The target is an NADP-dependent oxidoreductase domain-containing protein from Agaricomycetes.

Target sequence: MTPEQPTTNMPYVRLGKSGLKVSRLILGCMSYGSPEWQGWVLNEEEGLKHIKSAYDMGINAFDTANVYSNGLSEIILGKAIKQHNLPRDEIVVMTKLWGTVGRSTSDGLFWSSTTEIESKRYANQQGLSRKHIFESIKHSLERLQLDYVDLLQCSSRFLLS

Starting minibinder sequence: MRRLTFEELLQEVLENLEEYEEMSRSGGQIIVPRRRRDPDAPPAPPKLYAVPEDPDDDRVIAIYLN

Predicted complex (target, then binder):
């Protein structure tokens, strides 16, 4: 049985010129993950509550990235989708790849230089090579517990909070 | 002034969305003023993005919630 959908005043729009319809507000998930990554990051318990509250207010679009808390942001979003039974057909899941996902959730590679990252044995783990793209997508889908994402952003310019 | 709940912040952003869209036409970011009074308070709330109604406008408005 599909959960009853909440009624809201949230307007929906077409995302650019695509066929995707999204709520006018998109929830950024950069701040859900490990507070050890950055002090403004909320932990899993708070992240799960925020994602549920956003959906209940009419948000159907969620933006994350593989580098956010070195994968933990994607894990939290995936858990929220499962735990709150958010309808996959309605929601739009967006993630990103380019940067290096660190081996520890607290690793600050997001703010590190390419040279510093290379010195730490992360060969083939940044940029838009075919190898990095395929491995990144595979790992993102595992963390999200999804068979697909609706949008994948591939730009080093997405260093924003 | 008390700290608003996440739900209250979402509602405030939704109610003021047209105003934020107009403010952002200079290409800037929208930062909702801080409501905390405790320096040991939890990390900053999550960021919201606003999608323009005009499909020819490809600028997404970043809204920072402190």
């Amino acid at each position: 049985m599909t959960p009853e959908q909440p009624t809201t005043n949230m307007p929906y729009v077409r995302l650019g010129k695509s066929g995707l319809k999204v709520s006018r507000l998109i929830l950024g998930c950069m701040s859900y993950g490990s507070p050890e990554w950055q002090g403004w990051v909320l932990n899993e318990e708070e992240g799960l509550k925020h994602i549920k509250s956003a959906y209940d207010m009419g948000i159907n679009a969620f933006d994350t990235a593989n580098v956010y808390s070195n994968g933990l942001s994607e894990i939290i979003l995936g858990k929220a989708i499962k735990q709150h039974n958010l309808p996959r057909d309605e929601i739009v899941v967006m993630t990103k790849l380019w940067g290096t996902v660190g081996r520890s959730t607290s690793d600050g590679l997001f703010w590190s230089s390419t040279t510093e990252i290379e010195s730490k044995r992360y060969a083939n783990q940044q940029g838009l090579s075919r190898k990095h793209i395929f491995e990144s997508i595979k790992h993102s889908l595992e963390r999200l517990q999804l068979d697909y994402v609706d949008l994948l952003q591939c730009s080093s310019r997405f260093l924003l909070s | 002034m008390r700290r608003l709940t996440f739900e209250e912040l979402l509602q405030e952003v939704l109610e003021n969305l047209e105003e934020y869209e107009e403010m952002s036409r200079s290409g800037g970011q929208i930062i909702v003023p801080r409501r905390r009074r405790d320096p040991d308070a939890p990390p900053a709330p999550p960021k919201l993005y606003a999608v323009p109604e005009d499909p020819d406008d490809d600028r997404v408005i970043a809204i920072y919630l402190n």

The structures and outcomes described here are all computed predictions, untested by experiment.

The first trial puts aspartate in place of Leu17, in the binder's first helix. With the starting design as the incumbent, predicted affinity decreases. Leu17 rests against target Arg24 and Leu25, whereas the aspartate variant cannot be placed reliably on the target. An acid might seem a good partner for arginine, but the cost of losing a hydrophobic side chain beside Leu25 probably dominates.

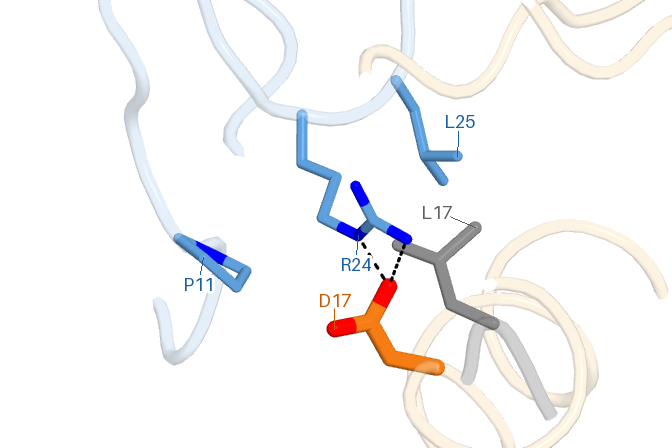
Aspartate (orange) in place of binder Leu17 (gray), with target Pro11, Arg24 and Leu25 in blue. Throughout, dashed lines are the polar contacts of just the one model drawn; a bond that most other predictions lack is treated as absent in the text.

The next trial combines alanine in place of helix residue Leu14 with arginine in place of loop residue Glu53. Modelled affinity is retained, and the incumbent stays. Alanine only grazes target Met10, which leucine lay against, and arginine turns a salt bridge with target Arg24 into a meeting of like charges. Binder Glu18 picks up a salt bridge to Arg24, which may offset these losses.

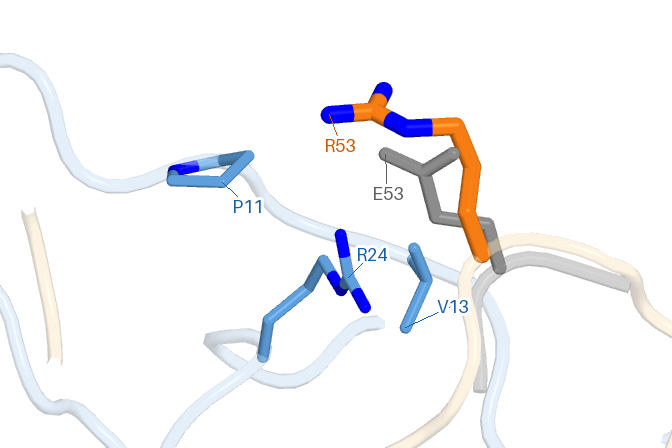
Arginine in place of binder Glu53, with target Pro11, Val13 and Arg24.

Threonine in place of Leu17 is expected to leave the binder holding the target less tightly. Leucine's packing against target Arg24 and Leu25 gives way to an uncertain binding mode. Threonine is uncharged but shorter and more polar than leucine, so it probably covers this patch poorly.

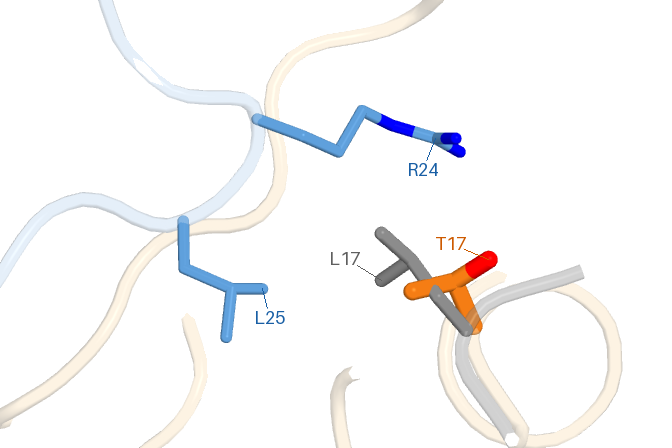
Threonine in place of binder Leu17, with target Arg24 and Leu25.

With glutamine in place of helix residue Phe6 and isoleucine in place of loop residue Pro52, computed affinity falls below the incumbent's. Phe6 lies against target His50 and Ser53, while Pro52 only brushes target Val13 and Arg24. The variant has no dependable placement. Losing the aromatic ring is the likelier cause, though the trial does not separate the swaps.

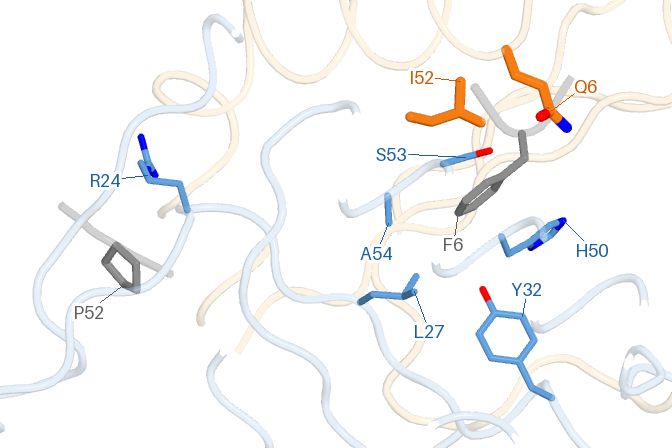
Glutamine in place of binder Phe6 and isoleucine in place of Pro52, overlaid on the earlier pose, with target Arg24, His50 and Ser53.

Aspartate in place of Glu18, on the helix, improves predicted affinity over the incumbent. The glutamate has no lasting contact with the target, but aspartate forms a salt bridge with target Arg24. Meanwhile, the bridge between binder Asp56 and target Lys17 is lost. The shorter side chain may fit more easily beside Arg24, although a new contact alone does not establish the cause. This variant becomes the incumbent.

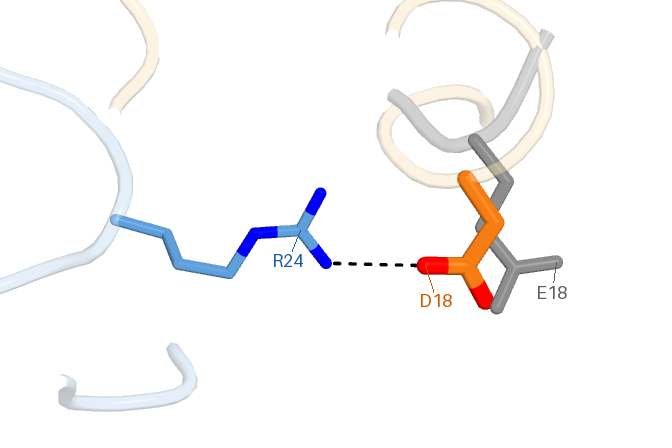
Aspartate in place of binder Glu18, with target Arg24.

Methionine in place of Leu17 is predicted to loosen binding. It meets target Arg24 and Leu25 just as leucine does, so the contacts do not explain the result. One possibility is that a flexible, unbranched chain costs more to hold still.

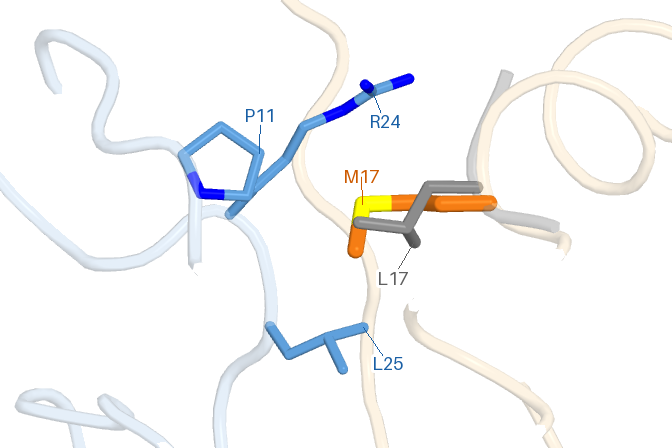
Methionine in place of binder Leu17, with target Pro11, Arg24 and Leu25.

With glycine in place of Ala50, in the binder's first strand, modelled affinity decreases. Alanine makes only glancing contact with target Arg24 and Leu25, yet the variant's position on the target is uncertain. Its neighbours, binder Tyr49 and Val51, hydrogen-bond to the target's backbone, and glycine may make that stretch too flexible.

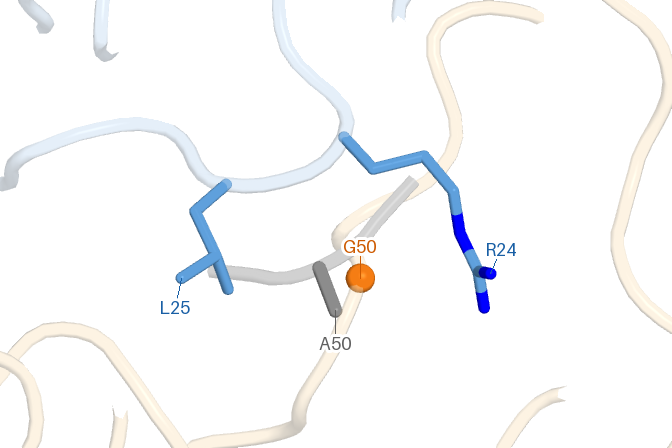
Glycine in place of binder Ala50, overlaid on the earlier pose, with target Arg24 and Leu25.

Leucine in place of the binder's helix residue Val13, together with aspartate in place of loop residue Pro43, diminishes predicted affinity. Valine sits against target Leu25 and proline skims target Trp40, but no convincing complex emerges for the variant. Leucine may crowd the helix contact, or the loop may miss proline's stiffness.

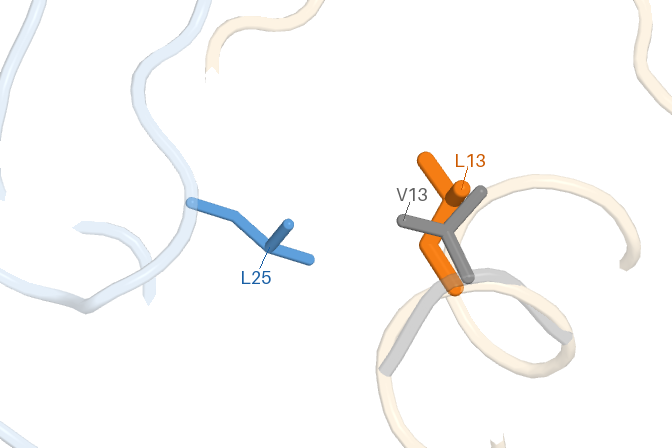
Leucine in place of binder Val13, with target Leu25.

Proline in place of Asp18 is expected to leave binding about as tight, and the incumbent keeps its aspartate. The salt bridge to target Arg24 disappears, and proline makes no persistent contact of its own. This suggests that the bridge is dispensable, and that the earlier gain may owe something to removing glutamate. Proline usually disturbs helices, and the contacts do not reveal why it is tolerated here.

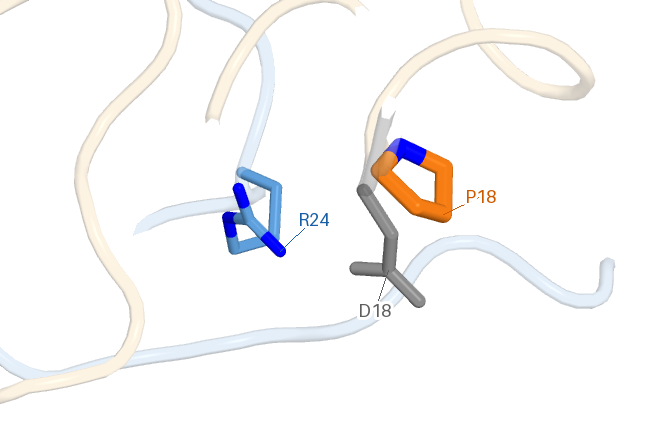
Proline in place of binder Asp18, with target Arg24.

With leucine in place of Phe6, computed affinity drops relative to the incumbent. Leucine keeps contact with target His50 but not Ser53. Packing also changes along the helix: binder Leu10 trades target Ala54 for Ile59, for example, and binder Leu14 takes over target Leu25 from binder Leu17. Hydrophobicity alone seems insufficient at a site that suits a broad, flat ring.

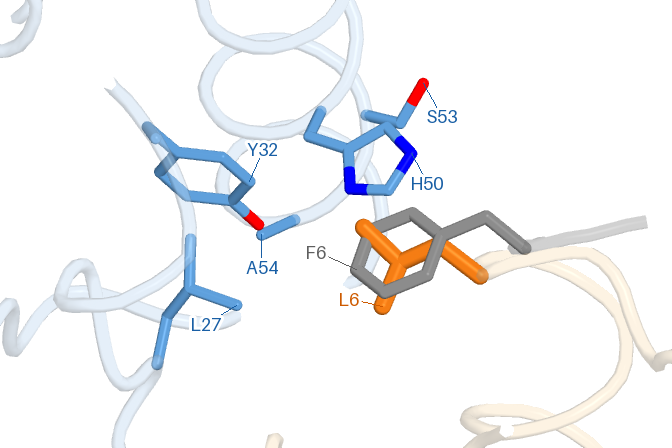
Leucine in place of binder Phe6, with target Leu27, His50, Ser53 and Ala54.

Methionine in place of binder Val13 and glutamine in place of strand residue Leu48 together lower predicted affinity. The original residues touch target Leu25 and Leu27, respectively, and the variant finds no well-defined position. Extra bulk on the helix and a polar amide against a hydrophobic surface are both plausible causes.

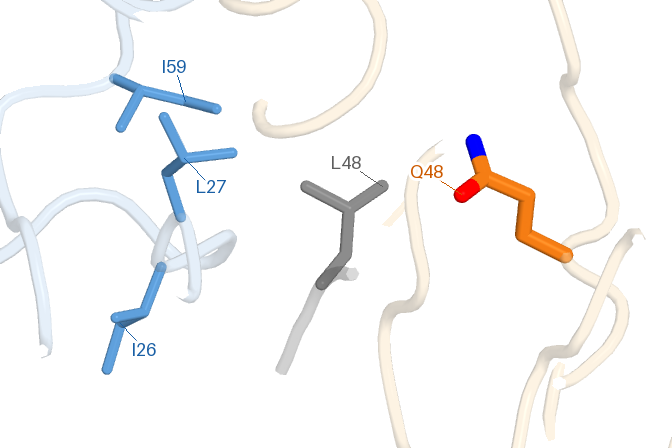
Glutamine in place of binder Leu48, overlaid on the earlier pose, with target Ile26, Leu27 and Ile59.

Methionine in place of Leu14, paired with histidine in place of strand residue Tyr49, is modelled as binding less tightly. Leu14 contacts target Met10, while Tyr49 pairs its backbone with target Ile26 and leans on Gly28 and Leu159. The variant's contacts are too uncertain to read. Histidine could make the same backbone bond, so poorer side-chain packing at either site is a reasonable suspicion.

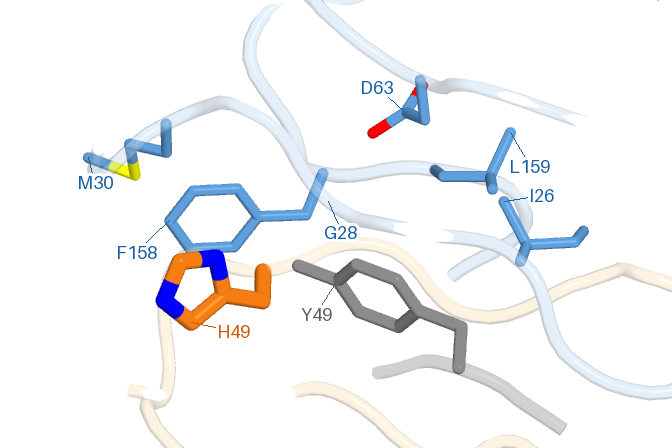
Histidine in place of binder Tyr49, overlaid on the earlier pose, with target Ile26, Gly28 and Leu159.

With methionine in place of loop residue Ala44 and isoleucine in place of Leu48, predicted affinity decreases. Position 44 still touches target Trp40, but position 48 moves from target Leu27 to Leu25. Binder Lys47 also loses its hydrogen bond to target Ser31, though some packing is gained elsewhere. Isoleucine branches closer to the backbone and may fit the strand's site less well, but methionine could contribute too.

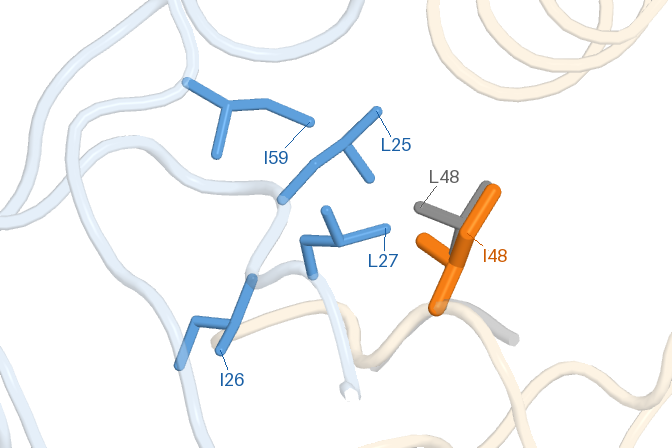
Isoleucine in place of binder Leu48, with target Leu25, Ile26, Leu27 and Ile59.

Arginine in place of Phe6 greatly diminishes computed affinity versus the incumbent. With the ring gone from target His50 and Ser53, the binder has no credible placement. A long, charged side chain that needs hydration is probably a particularly poor substitute for a nonpolar ring packed against the target's helix.

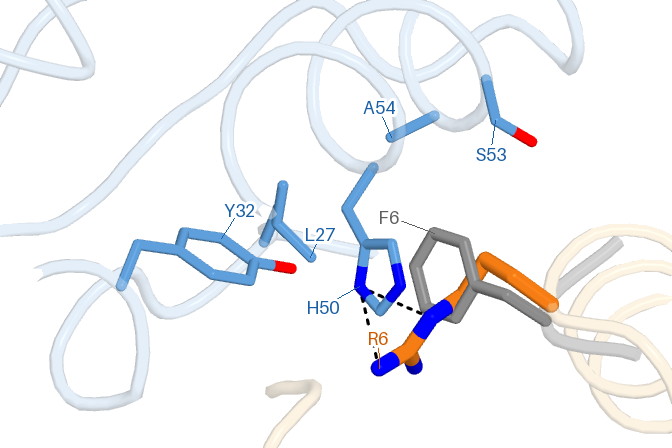
Arginine in place of binder Phe6, with target Leu27, Tyr32, His50 and Ser53.

Glutamine in place of strand residue Lys47, with glycine in place of loop residue Val51, is expected to weaken binding. Lys47 pairs with the backbone of target Gly28, hydrogen-bonds to Ser31 and lies along Tyr32. Val51 covers target Val13 and Ile26 and bonds through its backbone to Arg24. The variant cannot be positioned with confidence, perhaps because both ends of the paired segment lose support.

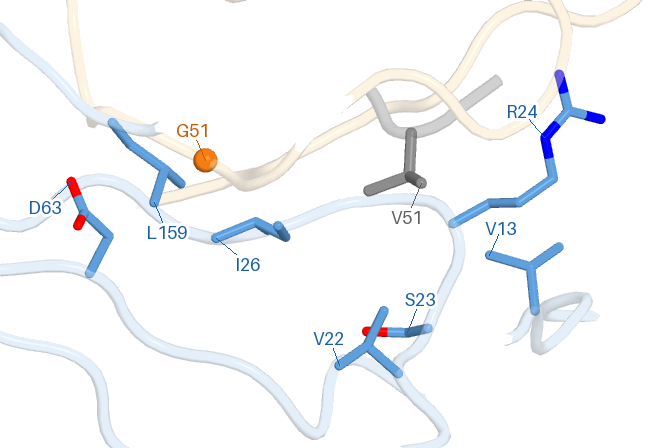
Glycine in place of binder Val51, overlaid on the earlier pose, with target Val13, Arg24 and Ile26.

With proline in place of Lys47, modelled affinity declines. The backbone hydrogen bond to target Gly28 survives, but the contacts with Ser31 and Tyr32 vanish and the binder shifts. Lysine's side chain appears to matter, although proline's constrained backbone may also distort the strand.

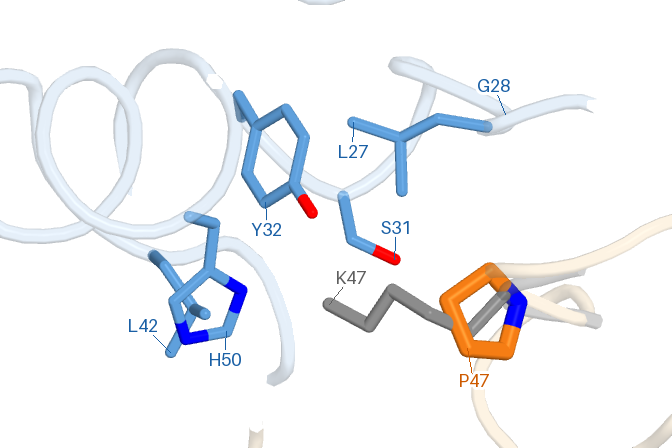
Proline in place of binder Lys47, with target Gly28, Ser31 and Tyr32.

Isoleucine in place of Leu17 and tyrosine in place of Glu21, both on the helix, raise predicted affinity over the incumbent. Isoleucine preserves the packing against target Arg24 and Leu25, while tyrosine gives up a salt bridge with Arg24 for a faint touch. Binder Leu14 gains packing against target Leu25, and binder Val51 against Arg24, as binder Tyr49 leaves target Gly28. The pair may seat the helix more comfortably, but neither swap can be credited alone. Both join Asp18 in the new incumbent.

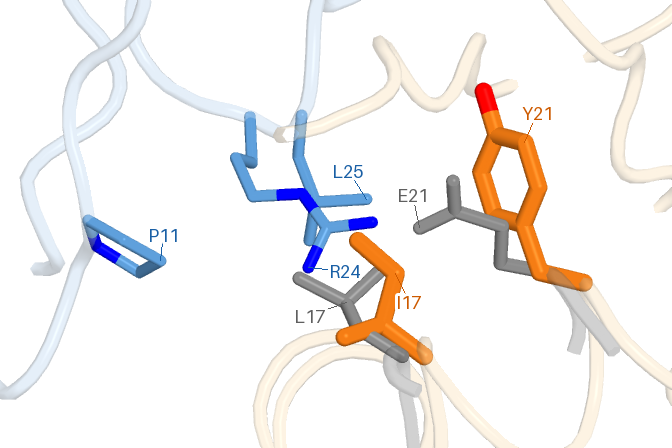
Isoleucine in place of binder Leu17 and tyrosine in place of Glu21, with target Pro11, Arg24 and Leu25.

Leucine in place of helix residue Glu7, with glutamate in place of loop residue Tyr64, is predicted to leave binding less tight. Glu7 hydrogen-bonds to target Ser53, whereas leucine settles against Met57. Despite some new packing elsewhere, binder Pro46 loses target Phe158 and binder Lys47 loses its bond to Ser31. The missing polar contacts may be responsible. Position 64 has no stable target contact in either form, but could affect the binder's own fold.

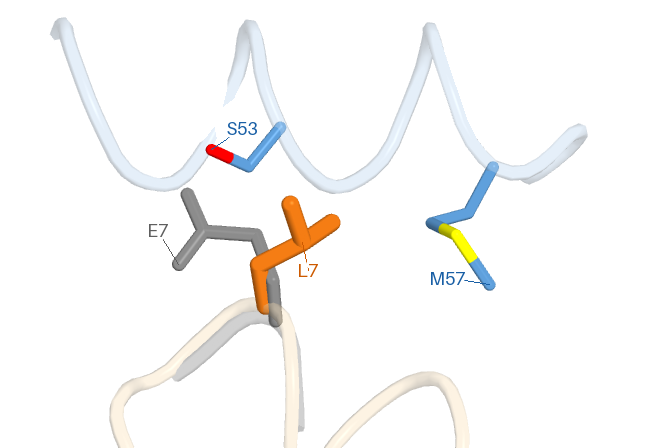
Leucine in place of binder Glu7, with target Ser53 and Met57.

With alanine in place of binder Val13, computed affinity increases over the incumbent. Alanine still reaches target Leu25. Binder Leu10 gains target Ser53 and binder Leu14 moves from target Leu25 to Met57, while binder Gln11 and Tyr49 lose packing against Met57 and Ile26, respectively. A smaller side chain may let the helix settle closer, which would fit the setbacks in the paired trials with leucine and methionine here. The swap is kept.

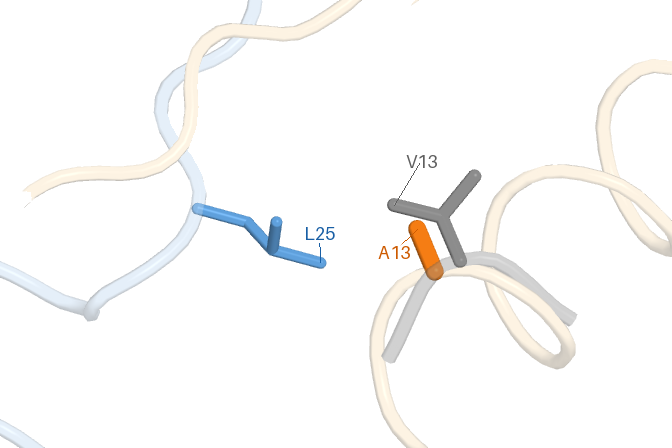
Alanine in place of binder Val13, with target Leu25.

This last incumbent is the best design overall, carrying Ala13, Ile17, Asp18 and Tyr21. It is predicted to bind far better than the starting design, and its interface is modelled with confidence.

Final sequence: MRRLTFEELLQEALENIDEYYEMSRSGGQIIVPRRRRDPDAPPAPPKLYAVPEDPDDDRVIAIYLN

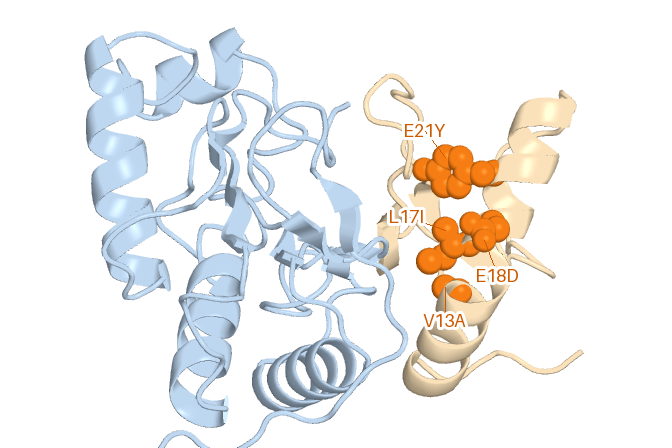
The final complex, with the target in pale blue, the binder in pale orange and side chains that differ from the start as orange spheres.

For this target, the predictions favor a largely hydrophobic helix face alongside a strand that pairs with the target's backbone. On the binder's helix, they favor phenylalanine at position 6, against target Leu27, His50, Ser53 and Ala54, over glutamine, leucine and especially arginine. The best design keeps Glu7 bonded to target Ser53, and Leu10 and Leu14 against target Met57. Beside target Leu25, position 13 does best when small, and position 17 when branched and hydrophobic, with aspartate, threonine and methionine best avoided there.

Along the strand and adjoining loops, the predictions favor keeping binder Lys47 for target Ser31 and Tyr32, and alanine over glycine at position 50. They also support the hydrophobic packing of binder Leu48, Tyr49 and Val51, though that evidence comes from paired swaps. The binder's proline-rich loop covers target Trp40 and Phe158, and its Asp18 and Glu53 form salt bridges with target Arg24. Individual bridges to that arginine appear replaceable, so the priority is to preserve close nonpolar packing and backbone pairing, avoiding polar groups at the hydrophobic anchors and glycine or proline within the strand.